# Substitutions in an antibody against pilotin OutS

The target is pilotin OutS from Dickeya dadantii: CQTPAPVKNTASRSAASVPANEQISQLASLVAASKYLRVQCERSDLPDDGTILKTAVNVAVQKGWDTGRYQSLPQLSENLYQGLLKDGTPKATQCSSFNRTMTPFLDAMRTVR

The starting antibody Fv, with each chain numbered sequentially: VH: QVQLQESGPGLVKPSETLSLTCTVSGFSDFLYEFHWVRQAPGKGLEWLGVIDDEGDTKYNTPFTSRLTISVDTSKNQFSLKLSSVTAADTAVYYCARKGILKDPHWGQGTLVTVSS VL: EIVLTQSPDFQSVTPKEKVTITCRASQSVDDDLHWYQQKPDQSPKLLIKHVKVLLSGIPSRFSGSGSGTDFTLTINSLEAEDAATYYCQQDEDNVWTFGQGTKLEIK

Predicted complex (target, then binder):
């Protein structure tokens, strides 16, 4: 009888696992857009950078990603934020776009303790 | 960097279903839109539809009865099925991905010919 | 619902001349209007986003203007490599609409 759960290790993750550097890039984009909303769009109802980063990490945990590799996440997030400031897209346009598209992440942010 | 590659049969018979897949390197479950666009020979770009990260779809009106767009996150793929094809559906089919901070990235396109 | 109408459909132009292509939307698209260039046998390439923002690597001879329903793509001092088909595109509410295209040839 072969019932030991060694099979779970061979089927532990879906075949569509996202590489760690891409995970970090996508999460950093969420953090950067959230910071832009708070600072540039004056969304003072949004929490500080630490809470925004924690929300991104929680999203990664919910997706089953290994967050132990996320040491570069804060710096990449800041780099992307600075890039948004230099992008050339008018502030009003960018704020409207992010207010429309970021709602699911912003809602997740409100549940972080 | 994200790469998109369309694949499927190059030839489809009239009245059958055209099926295409778009394989995405670095597929993401969050805050994405995947679009299908086609271009008949010598003609302009025609948007077909979109699927977002919540699984919600929107289709261009002429295609609502024939078009299905879906995603398979386990295979890093999103797909197009177009039923009841005719010669008018002969075109190059493109997939494109748009992310929150990223401008749309387009695949190379794949020609599908509808012919007996 | 939203229709984008470009003018002209086709234009043959001498190098170094100024080219103007217009795009009219059937209803306001605010500044969610973008311009693509497509050369034969290639995927469309985004040139300008949000009416007037040039993407990285796009020559400064390209510019965009307009608002609401009326938009213009301008090419100052046309170069031979600018021969292509140009499309305006809107993307409100994740729905894309393309104009019918303007084919630009160099004499």
């Amino acid at each position: 009888c072969q019932t030991p759960a060694p099979v779970k290790n061979t089927a532990s993750r879906s075949a569509a696992s996202v590489p760690a550097n891409e995970q970090i890039s996508q999460l950093a984009s969420l953090v950067a857009a959230s910071k832009y909303l708070r600072v540039q769009c004056e969304r003072s109802d949004l929490p500080d950078d630490g809470t925004i980063l924690k929300t991104a990490v929680n999203v990664a945990v919910q997706k089953g990603w290994d967050t132990g590799r996320y040491q570069s996440l804060p710096q990449l997030s800041e780099n992307l934020y600075q890039g948004l400031l230099k992008d050339g897209t008018p502030k009003a346009t960018q704020c409207s776009s992010f207010n429309r598209t970021m709602t699911p992440f912003l809602d997740a942010m409100r549940t972080v303790r | 960097q994200v790469q998109l590659q369309e694949s499927g049969p190059g030839l489809v018979k009239p009245s059958e279903t055209l099926s295409l897949t778009c394989t995405v390197s670095g597929f993401s479950d969050f805050l994405y839109e995947f679009h299908w666009v086609r271009q008949a020979p010598g003609k302009g770009l025609e948007w077909l539809g979109v699927i977002d990260d919540e699984g919600d779809t929107k289709y261009n009106t002429p295609f609502t009865s024939r078009l299905t767009i879906s995603v398979d996150t386990s295979k890093n793929q999103f797909s197009l099925k177009l039923s009841s094809v005719t010669a008018a559906d002969t075109a190059v089919y493109y997939c494109a991905r748009k992310g929150i901070l990223k401008d749309p990235h387009w695949g190379q396109g794949t020609l599908v010919t509808v012919s007996s | 619902e939203i229709v984008l109408t470009q003018s002209p459909d086709f234009q043959s132009v001498t190098p170094k001349e100024k080219v103007t292509i217009t795009c009219r939307a059937s209803q306001s698209v605010d500044d969610d209007l973008h311009w693509y260039q497509q050369k034969p046998d290639q995927s469309p390439k985004l040139l300008i986003k949000h009416v007037k923002v040039l993407l990285s690597g796009i020559p400064s001879r390209f510019s965009g203007s307009g608002s609401g329903t009326d938009f213009t793509l301008t090419i100052n001092s046309l170069e031979a490599e600018d021969a292509a088909t140009y499309y305006c595109q809107q993307d409100e509410d994740n729905v894309w609409t393309f104009g019918q295209g303007t084919k630009l040839e160099i004499k």

All structures and effects here come from computation, not from experiment.

## Heavy-chain I to L at position 100

The predicted binding outcome for I to L in CDR-H3, compared with the starting design, is a gain. Both side chains rest against target S29, F98 and M102, but leucine trades target T101 for L30 and A33. Branching farther from the backbone probably fits this hydrophobic, helical surface better. The substitution is kept.

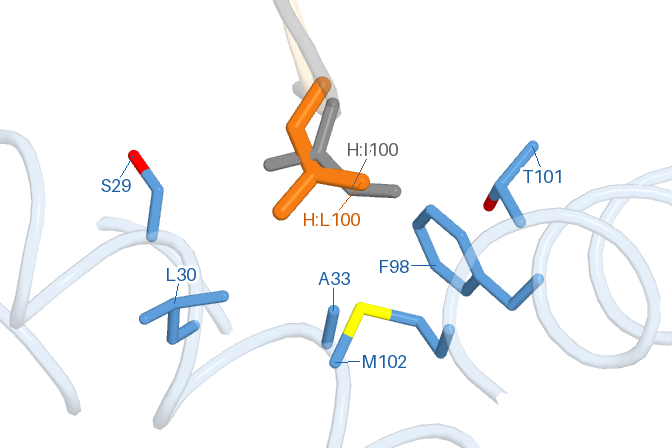
Heavy-chain I to L at position 100, old side chain gray and new orange, with target S29, L30, A33, F98, T101 and M102 in blue. These views use one predicted model apiece and draw its polar contacts as dashes; the text goes by what most predictions agree on, which may be fewer bonds.

## Heavy-chain F to R at position 27 and L to V at 101

By the model's reckoning, this double mutant binds more weakly than the best design so far. In CDR-H1, R27 replaces glancing contacts with a hydrogen bond to the backbone of target N21. In CDR-H3, the shorter V101 keeps target S29 and L84 but loses L80 and F98. Lost hydrophobic packing is a plausible cause, though neither substitution is tested alone.

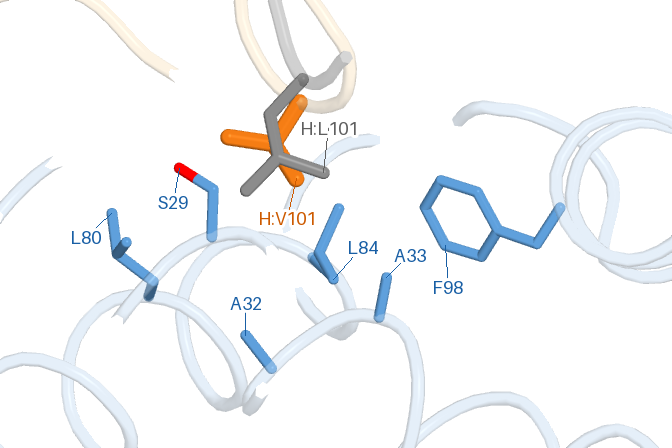
Heavy-chain L to V at position 101, with target S29, L80, L84 and F98.

## Heavy-chain E to G at position 54

With E to G in CDR-H2, the antibody is expected to hold the target about as firmly. The glutamate has no stable contact to lose, and glycine only grazes target Q2 and P4. Heavy-chain E54 stays.

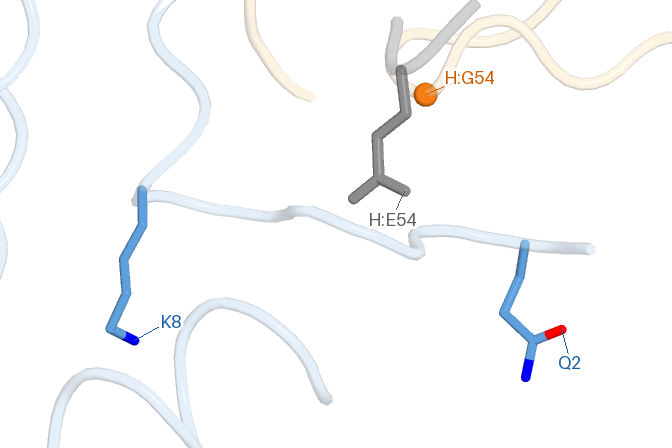
Heavy-chain E to G at position 54, with target Q2 and K8.

## Light-chain V to A at position 51

Computed binding for V to A in CDR-L2 is roughly equal to that of the best design so far. The antibody shifts, but neither side chain engages the target. The substitution is not kept.

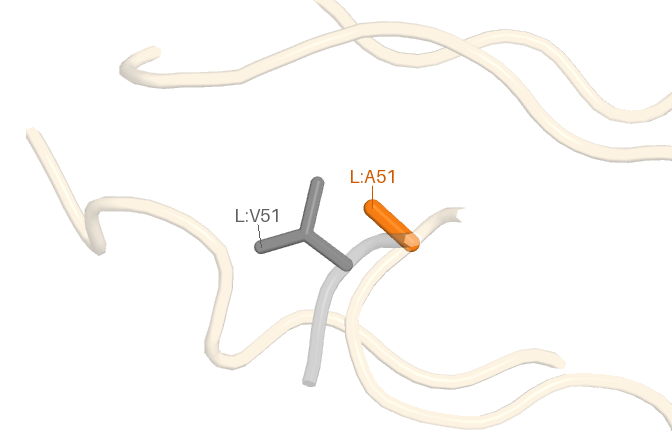
Light-chain V to A at position 51, with no target residue close enough to draw.

## Heavy-chain Y to N at position 32 and D to Y at 53

Our model suggests that this pair enhances recognition of the target. N32 in CDR-H1 only brushes target Q26, and position 53 in CDR-H2 has no lasting contact before or after.

The gain may come from repositioning: heavy-chain F27 now meets target S25, while heavy-chain D29 and the F30 backbone engage target S29, although heavy-chain L31 and L100 lose some packing. Both substitutions carry forward, and neither can be credited alone.

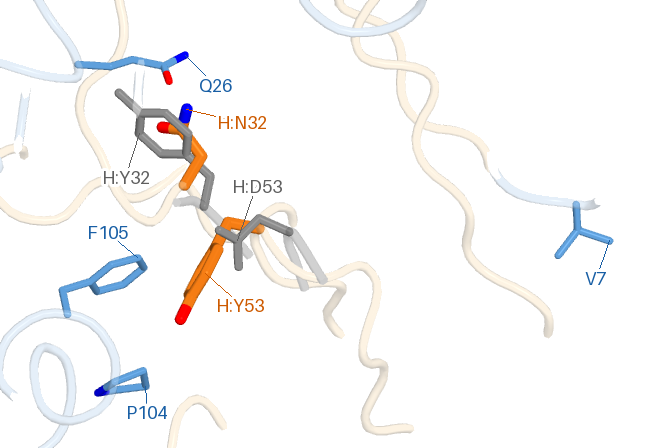
Heavy-chain Y to N at position 32 and D to Y at 53, with target V7, Q26, P104 and F105.

## Heavy-chain D to H at position 29

For D to H in CDR-H1, predicted binding moves slightly downward. Aspartate lies against target S29, whereas the bulkier histidine only skims target A11. The heavy-chain F30 backbone also loses its hydrogen bond to target S29, so the loop may sit less well.

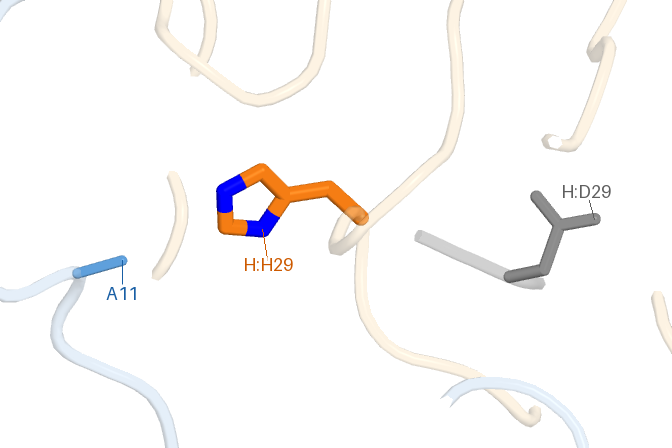
Heavy-chain D to H at position 29, with target A11 and the old binder overlaid on the new pose.

## Heavy-chain N to Y at position 32, Y to D at 53 and K to D at 102; light-chain V to A at 51

Against the best design so far, these four substitutions bring a slight predicted loss. The restored heavy-chain Y32 hydrogen-bonds to target Q26, while the other three sites make no stable contact. The recently gained contacts with target S25 and S29 disappear, which fits with undoing the earlier pair, though the other substitutions may contribute.

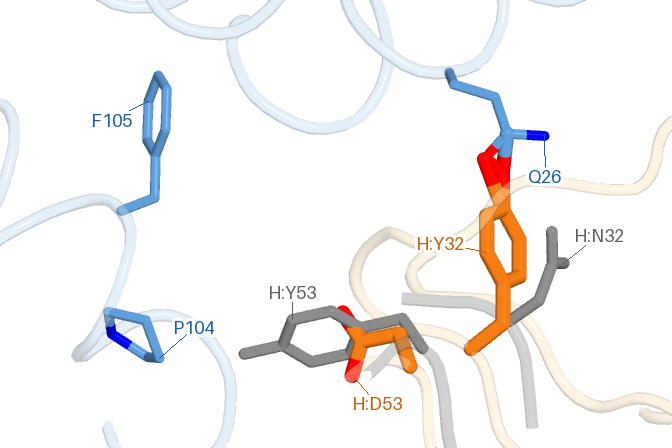
Heavy-chain N to Y at position 32 and Y to D at 53, with target Q26, P104 and F105.

## Light-chain D to N at position 32

The model rates the D to N mutant in CDR-L1 about as good a binder as the best design so far. Removing the charge breaks a salt bridge to target R100, but heavy-chain F30 gains packing against target V59 and K63, which may compensate. The best design is unchanged.

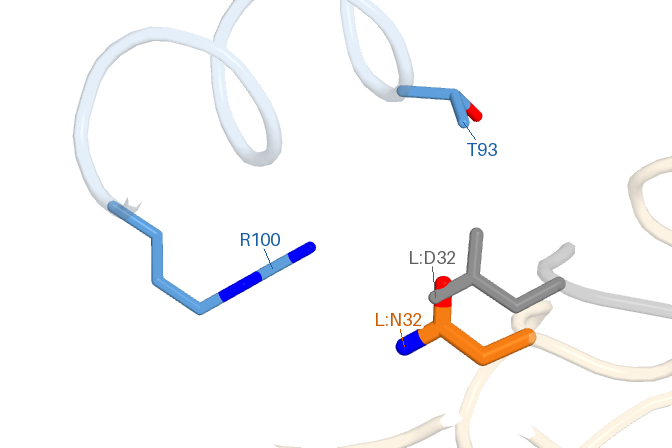
Light-chain D to N at position 32, with target T93 and R100.

## Heavy-chain D to P at position 103; light-chain D to Y at 31

With these two substitutions, the modelled grip is about as firm as before. Position 103 in CDR-H3 makes no stable contact either way. In CDR-L1, tyrosine gives up the aspartate's hydrogen bond to target T93, perhaps offset by new backbone hydrogen bonds from heavy-chain G26 and S28. Neither substitution is kept.

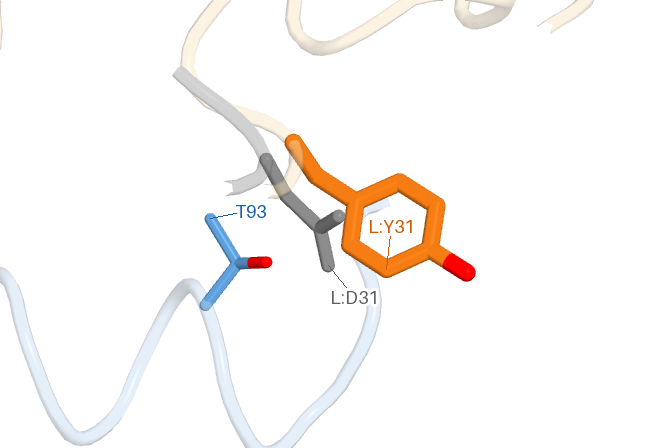
Light-chain D to Y at position 31, with target T93.

## Heavy-chain D to S at position 29

Predicted binding for D to S is worse than that of the best design so far. The smaller, uncharged residue loses touch with target S29, and neighboring heavy-chain F30 loses its hold on target S29 and L30. Since histidine also falls short, excess bulk alone seems not to be the problem.

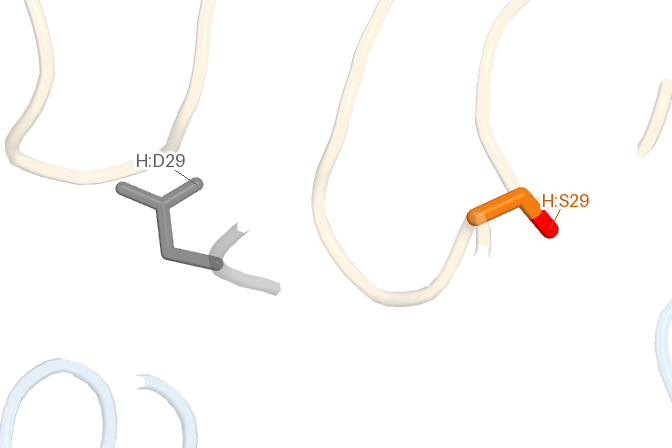
Heavy-chain D to S at position 29, with the old binder overlaid on the new pose and no target residue nearby.

## Heavy-chain S to K at position 28

Our model suggests that S to K in CDR-H1 greatly hinders recognition. Serine lightly touches target E22, S25 and Q26, while lysine only grazes E22 and forms no salt bridge. The loop's contacts rearrange, possibly because a long side chain is hard to accommodate beside this helix.

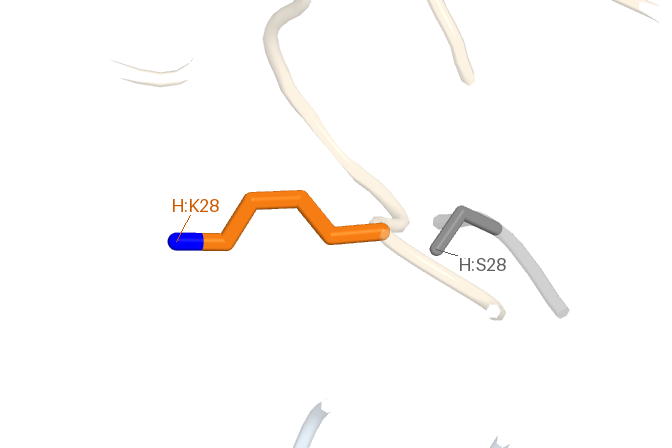
Heavy-chain S to K at position 28, with the old binder overlaid on the new pose and no target residue nearby.

## Light-chain D to Y at position 31

With D to Y on its own, predicted binding goes down. Tyrosine still leans on target T93 but loses the hydrogen bond. That may matter here, although the same substitution is tolerated alongside heavy-chain P103, so the bond does not look essential.

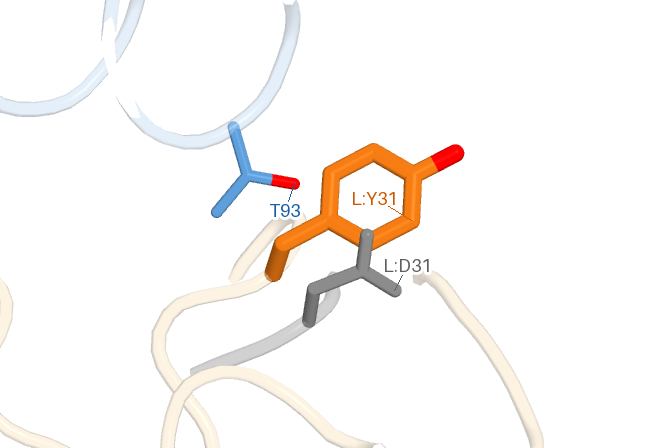
Light-chain D to Y at position 31, beside target T93.

## Heavy-chain D to L at position 29; light-chain V to Q at 53

The computed outcome for this pair is a large loss of binding. In CDR-L2, valine simply rests on target G88, while glutamine adds hydrogen bonds to G88 and T89. Heavy-chain L29, however, loses contact with target S29. The other replacements of heavy-chain D29 make leucine the likelier culprit, without clearing glutamine.

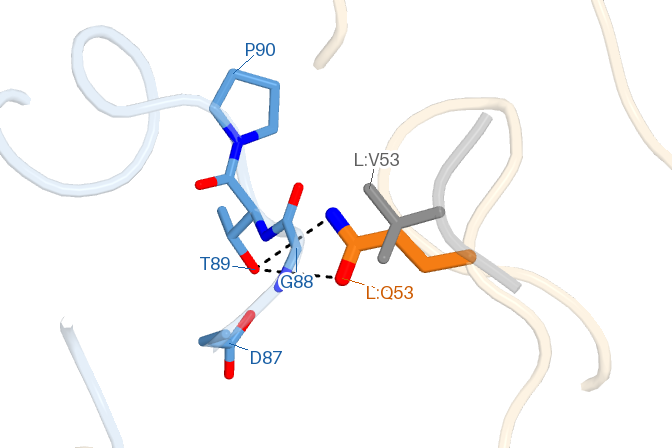
Light-chain V to Q at position 53, with target D87, G88, T89 and P90.

## Heavy-chain D to N at position 56

By the model's reckoning, the D to N mutant binds about as well as the best design so far. This previously unengaged CDR-H2 position gains a hydrogen bond to target T3. A contact so near the chain's end, which may be flexible, could be worth little. Heavy-chain D56 stays.

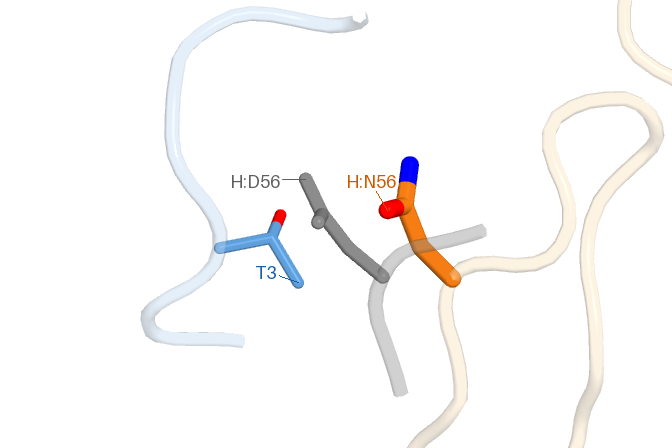
Heavy-chain D to N at position 56, with target T3.

## Heavy-chain F to D at position 34; light-chain D to H at 31, E to L at 92 and N to D at 94

With these four substitutions, the antibody is predicted to hold the target more firmly. Light-chain H31 loses the hydrogen bond to target T93, and the other sites, in CDR-H1 and CDR-L3, have no consistent contact before or after. Heavy-chain D29 now hydrogen-bonds to target S29 in place of the heavy-chain F30 backbone. These contacts do not readily explain the gain, and all four substitutions carry forward together.

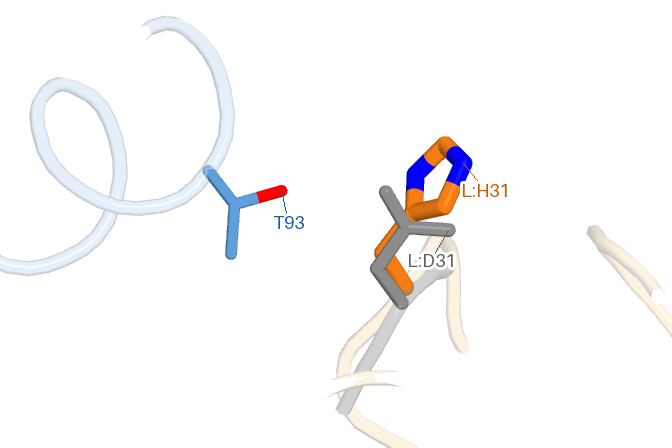
Light-chain D to H at position 31, with target T93.

## Heavy-chain E to P at position 33

Modelled binding for E to P in CDR-H1 is worse than that of the best design so far. Neither residue engages the target, so direct contacts offer no explanation. Proline restricts the backbone and might distort the loop.

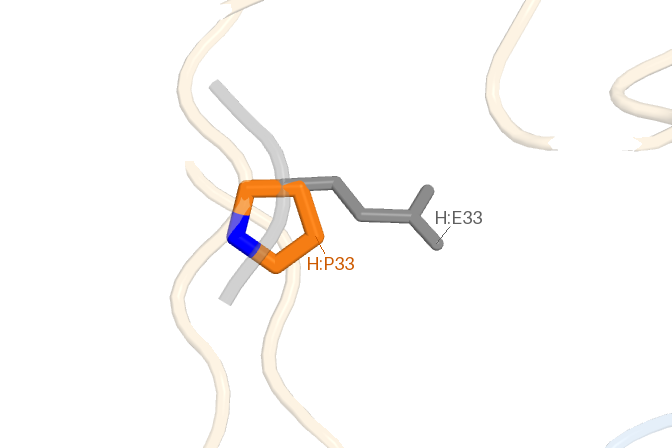
Heavy-chain E to P at position 33, with no target residue close enough to draw.

## Heavy-chain D to T at position 29, F to M at 30 and L to T at 101; light-chain H to Q at 50

Our model suggests that this combination severely hinders recognition. Beforehand, heavy-chain D29 hydrogen-bonds to target S29, heavy-chain F30 and L101 cover hydrophobic patches, and light-chain H50 meets target T89 and T93. The mutant cannot be placed reliably on the target, so its contacts are unknown. Disturbing so many working positions together is probably too much.

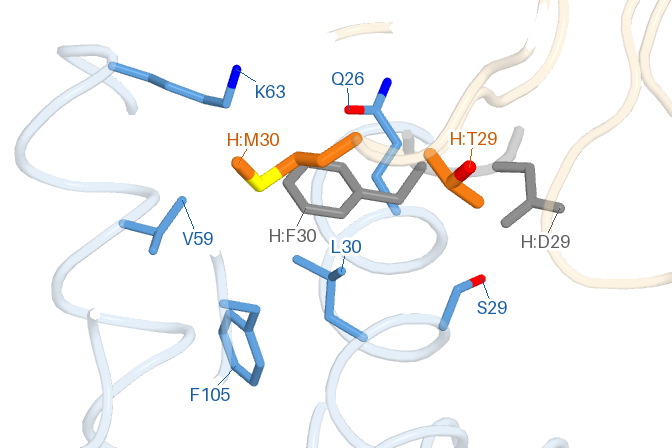
Heavy-chain D to T at position 29 and F to M at 30, with target Q26, S29, L30, V59, K63 and F105.

## Light-chain D to N at position 32, beside H31

This time, D to N nudges predicted binding slightly upward, and it is kept. Both residues only brush target T93, and heavy-chain F30 and Y53 lose contact with target F105, so the gain has no obvious source. In this background the aspartate has no salt bridge to target R100, which may make its charge cheaper to remove.

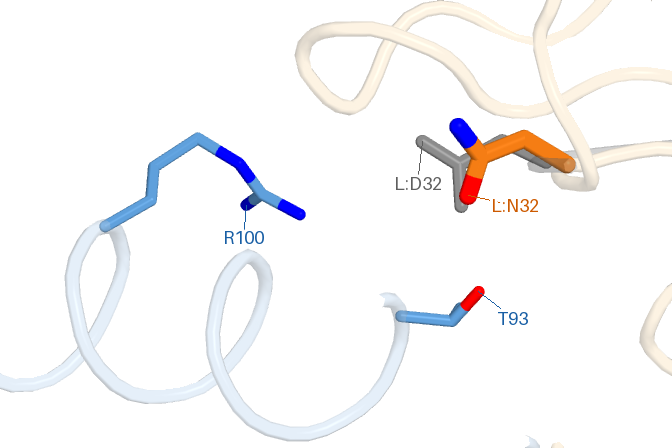
Light-chain D to N at position 32, with target T93 and R100.

## Light-chain D to G at position 30 and H to Y at 31

Compared with the best design so far, this CDR-L1 pair is a predicted wash. Position 30 remains unengaged, while tyrosine exchanges a faint touch on target T93 for packing against target P90. Neither substitution is kept.

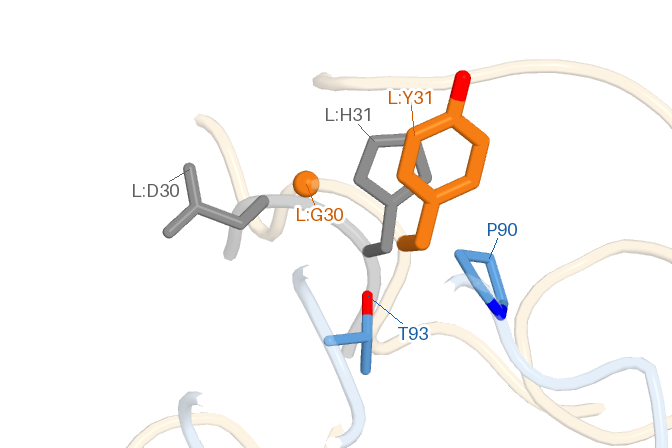
Light-chain D to G at position 30 and H to Y at 31, with target P90 and T93.

## The final design

The best design overall carries heavy-chain N32, D34, Y53 and L100 with light-chain H31, N32, L92 and D94. It is predicted to bind far better than the starting antibody.

Its sequence: VH: QVQLQESGPGLVKPSETLSLTCTVSGFSDFLNEDHWVRQAPGKGLEWLGVIDYEGDTKYNTPFTSRLTISVDTSKNQFSLKLSSVTAADTAVYYCARKGLLKDPHWGQGTLVTVSS VL: EIVLTQSPDFQSVTPKEKVTITCRASQSVDHNLHWYQQKPDQSPKLLIKHVKVLLSGIPSRFSGSGSGTDFTLTINSLEAEDAATYYCQQDLDDVWTFGQGTKLEIK

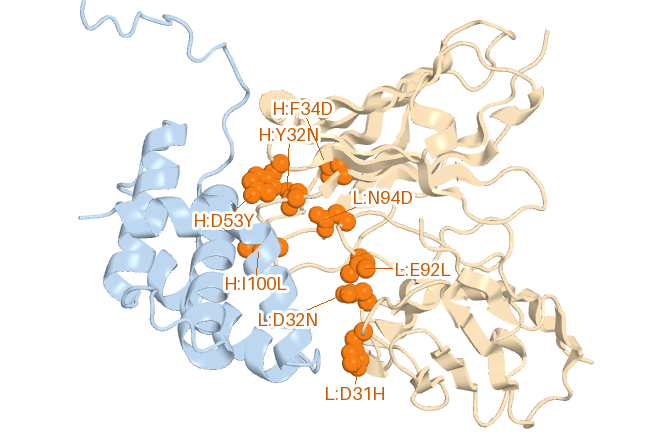
The final complex, target pale blue and antibody pale orange, with side chains that differ from the start as orange spheres.

## What OutS wants from a binder

The predictions favor hydrophobic side chains against the target's helices. Heavy-chain L100 covers target L30, A33, F98 and M102, and heavy-chain L101 reaches target L80, L84 and F98. The aromatic heavy-chain F30 lies against target Q26, L30, V59 and K63, while heavy-chain L31 meets target M102.

Around this core, the favored contacts are largely polar. Heavy-chain D29 hydrogen-bonds to target S29, and heavy-chain Y53 to the backbone of target T101. In the final model, light-chain K49 and D94 form salt bridges with target D87 and R100, respectively. Light-chain H50 rests on target T89 and T93, and light-chain V53 on target G88.

The predictions argue against replacing heavy-chain D29, or putting lysine at heavy-chain 28 or proline at 33. Shortening heavy-chain L101 also looks risky, though it is only tested in combination. An extra hydrogen bond at the edge of the interface does not by itself promise better predicted binding.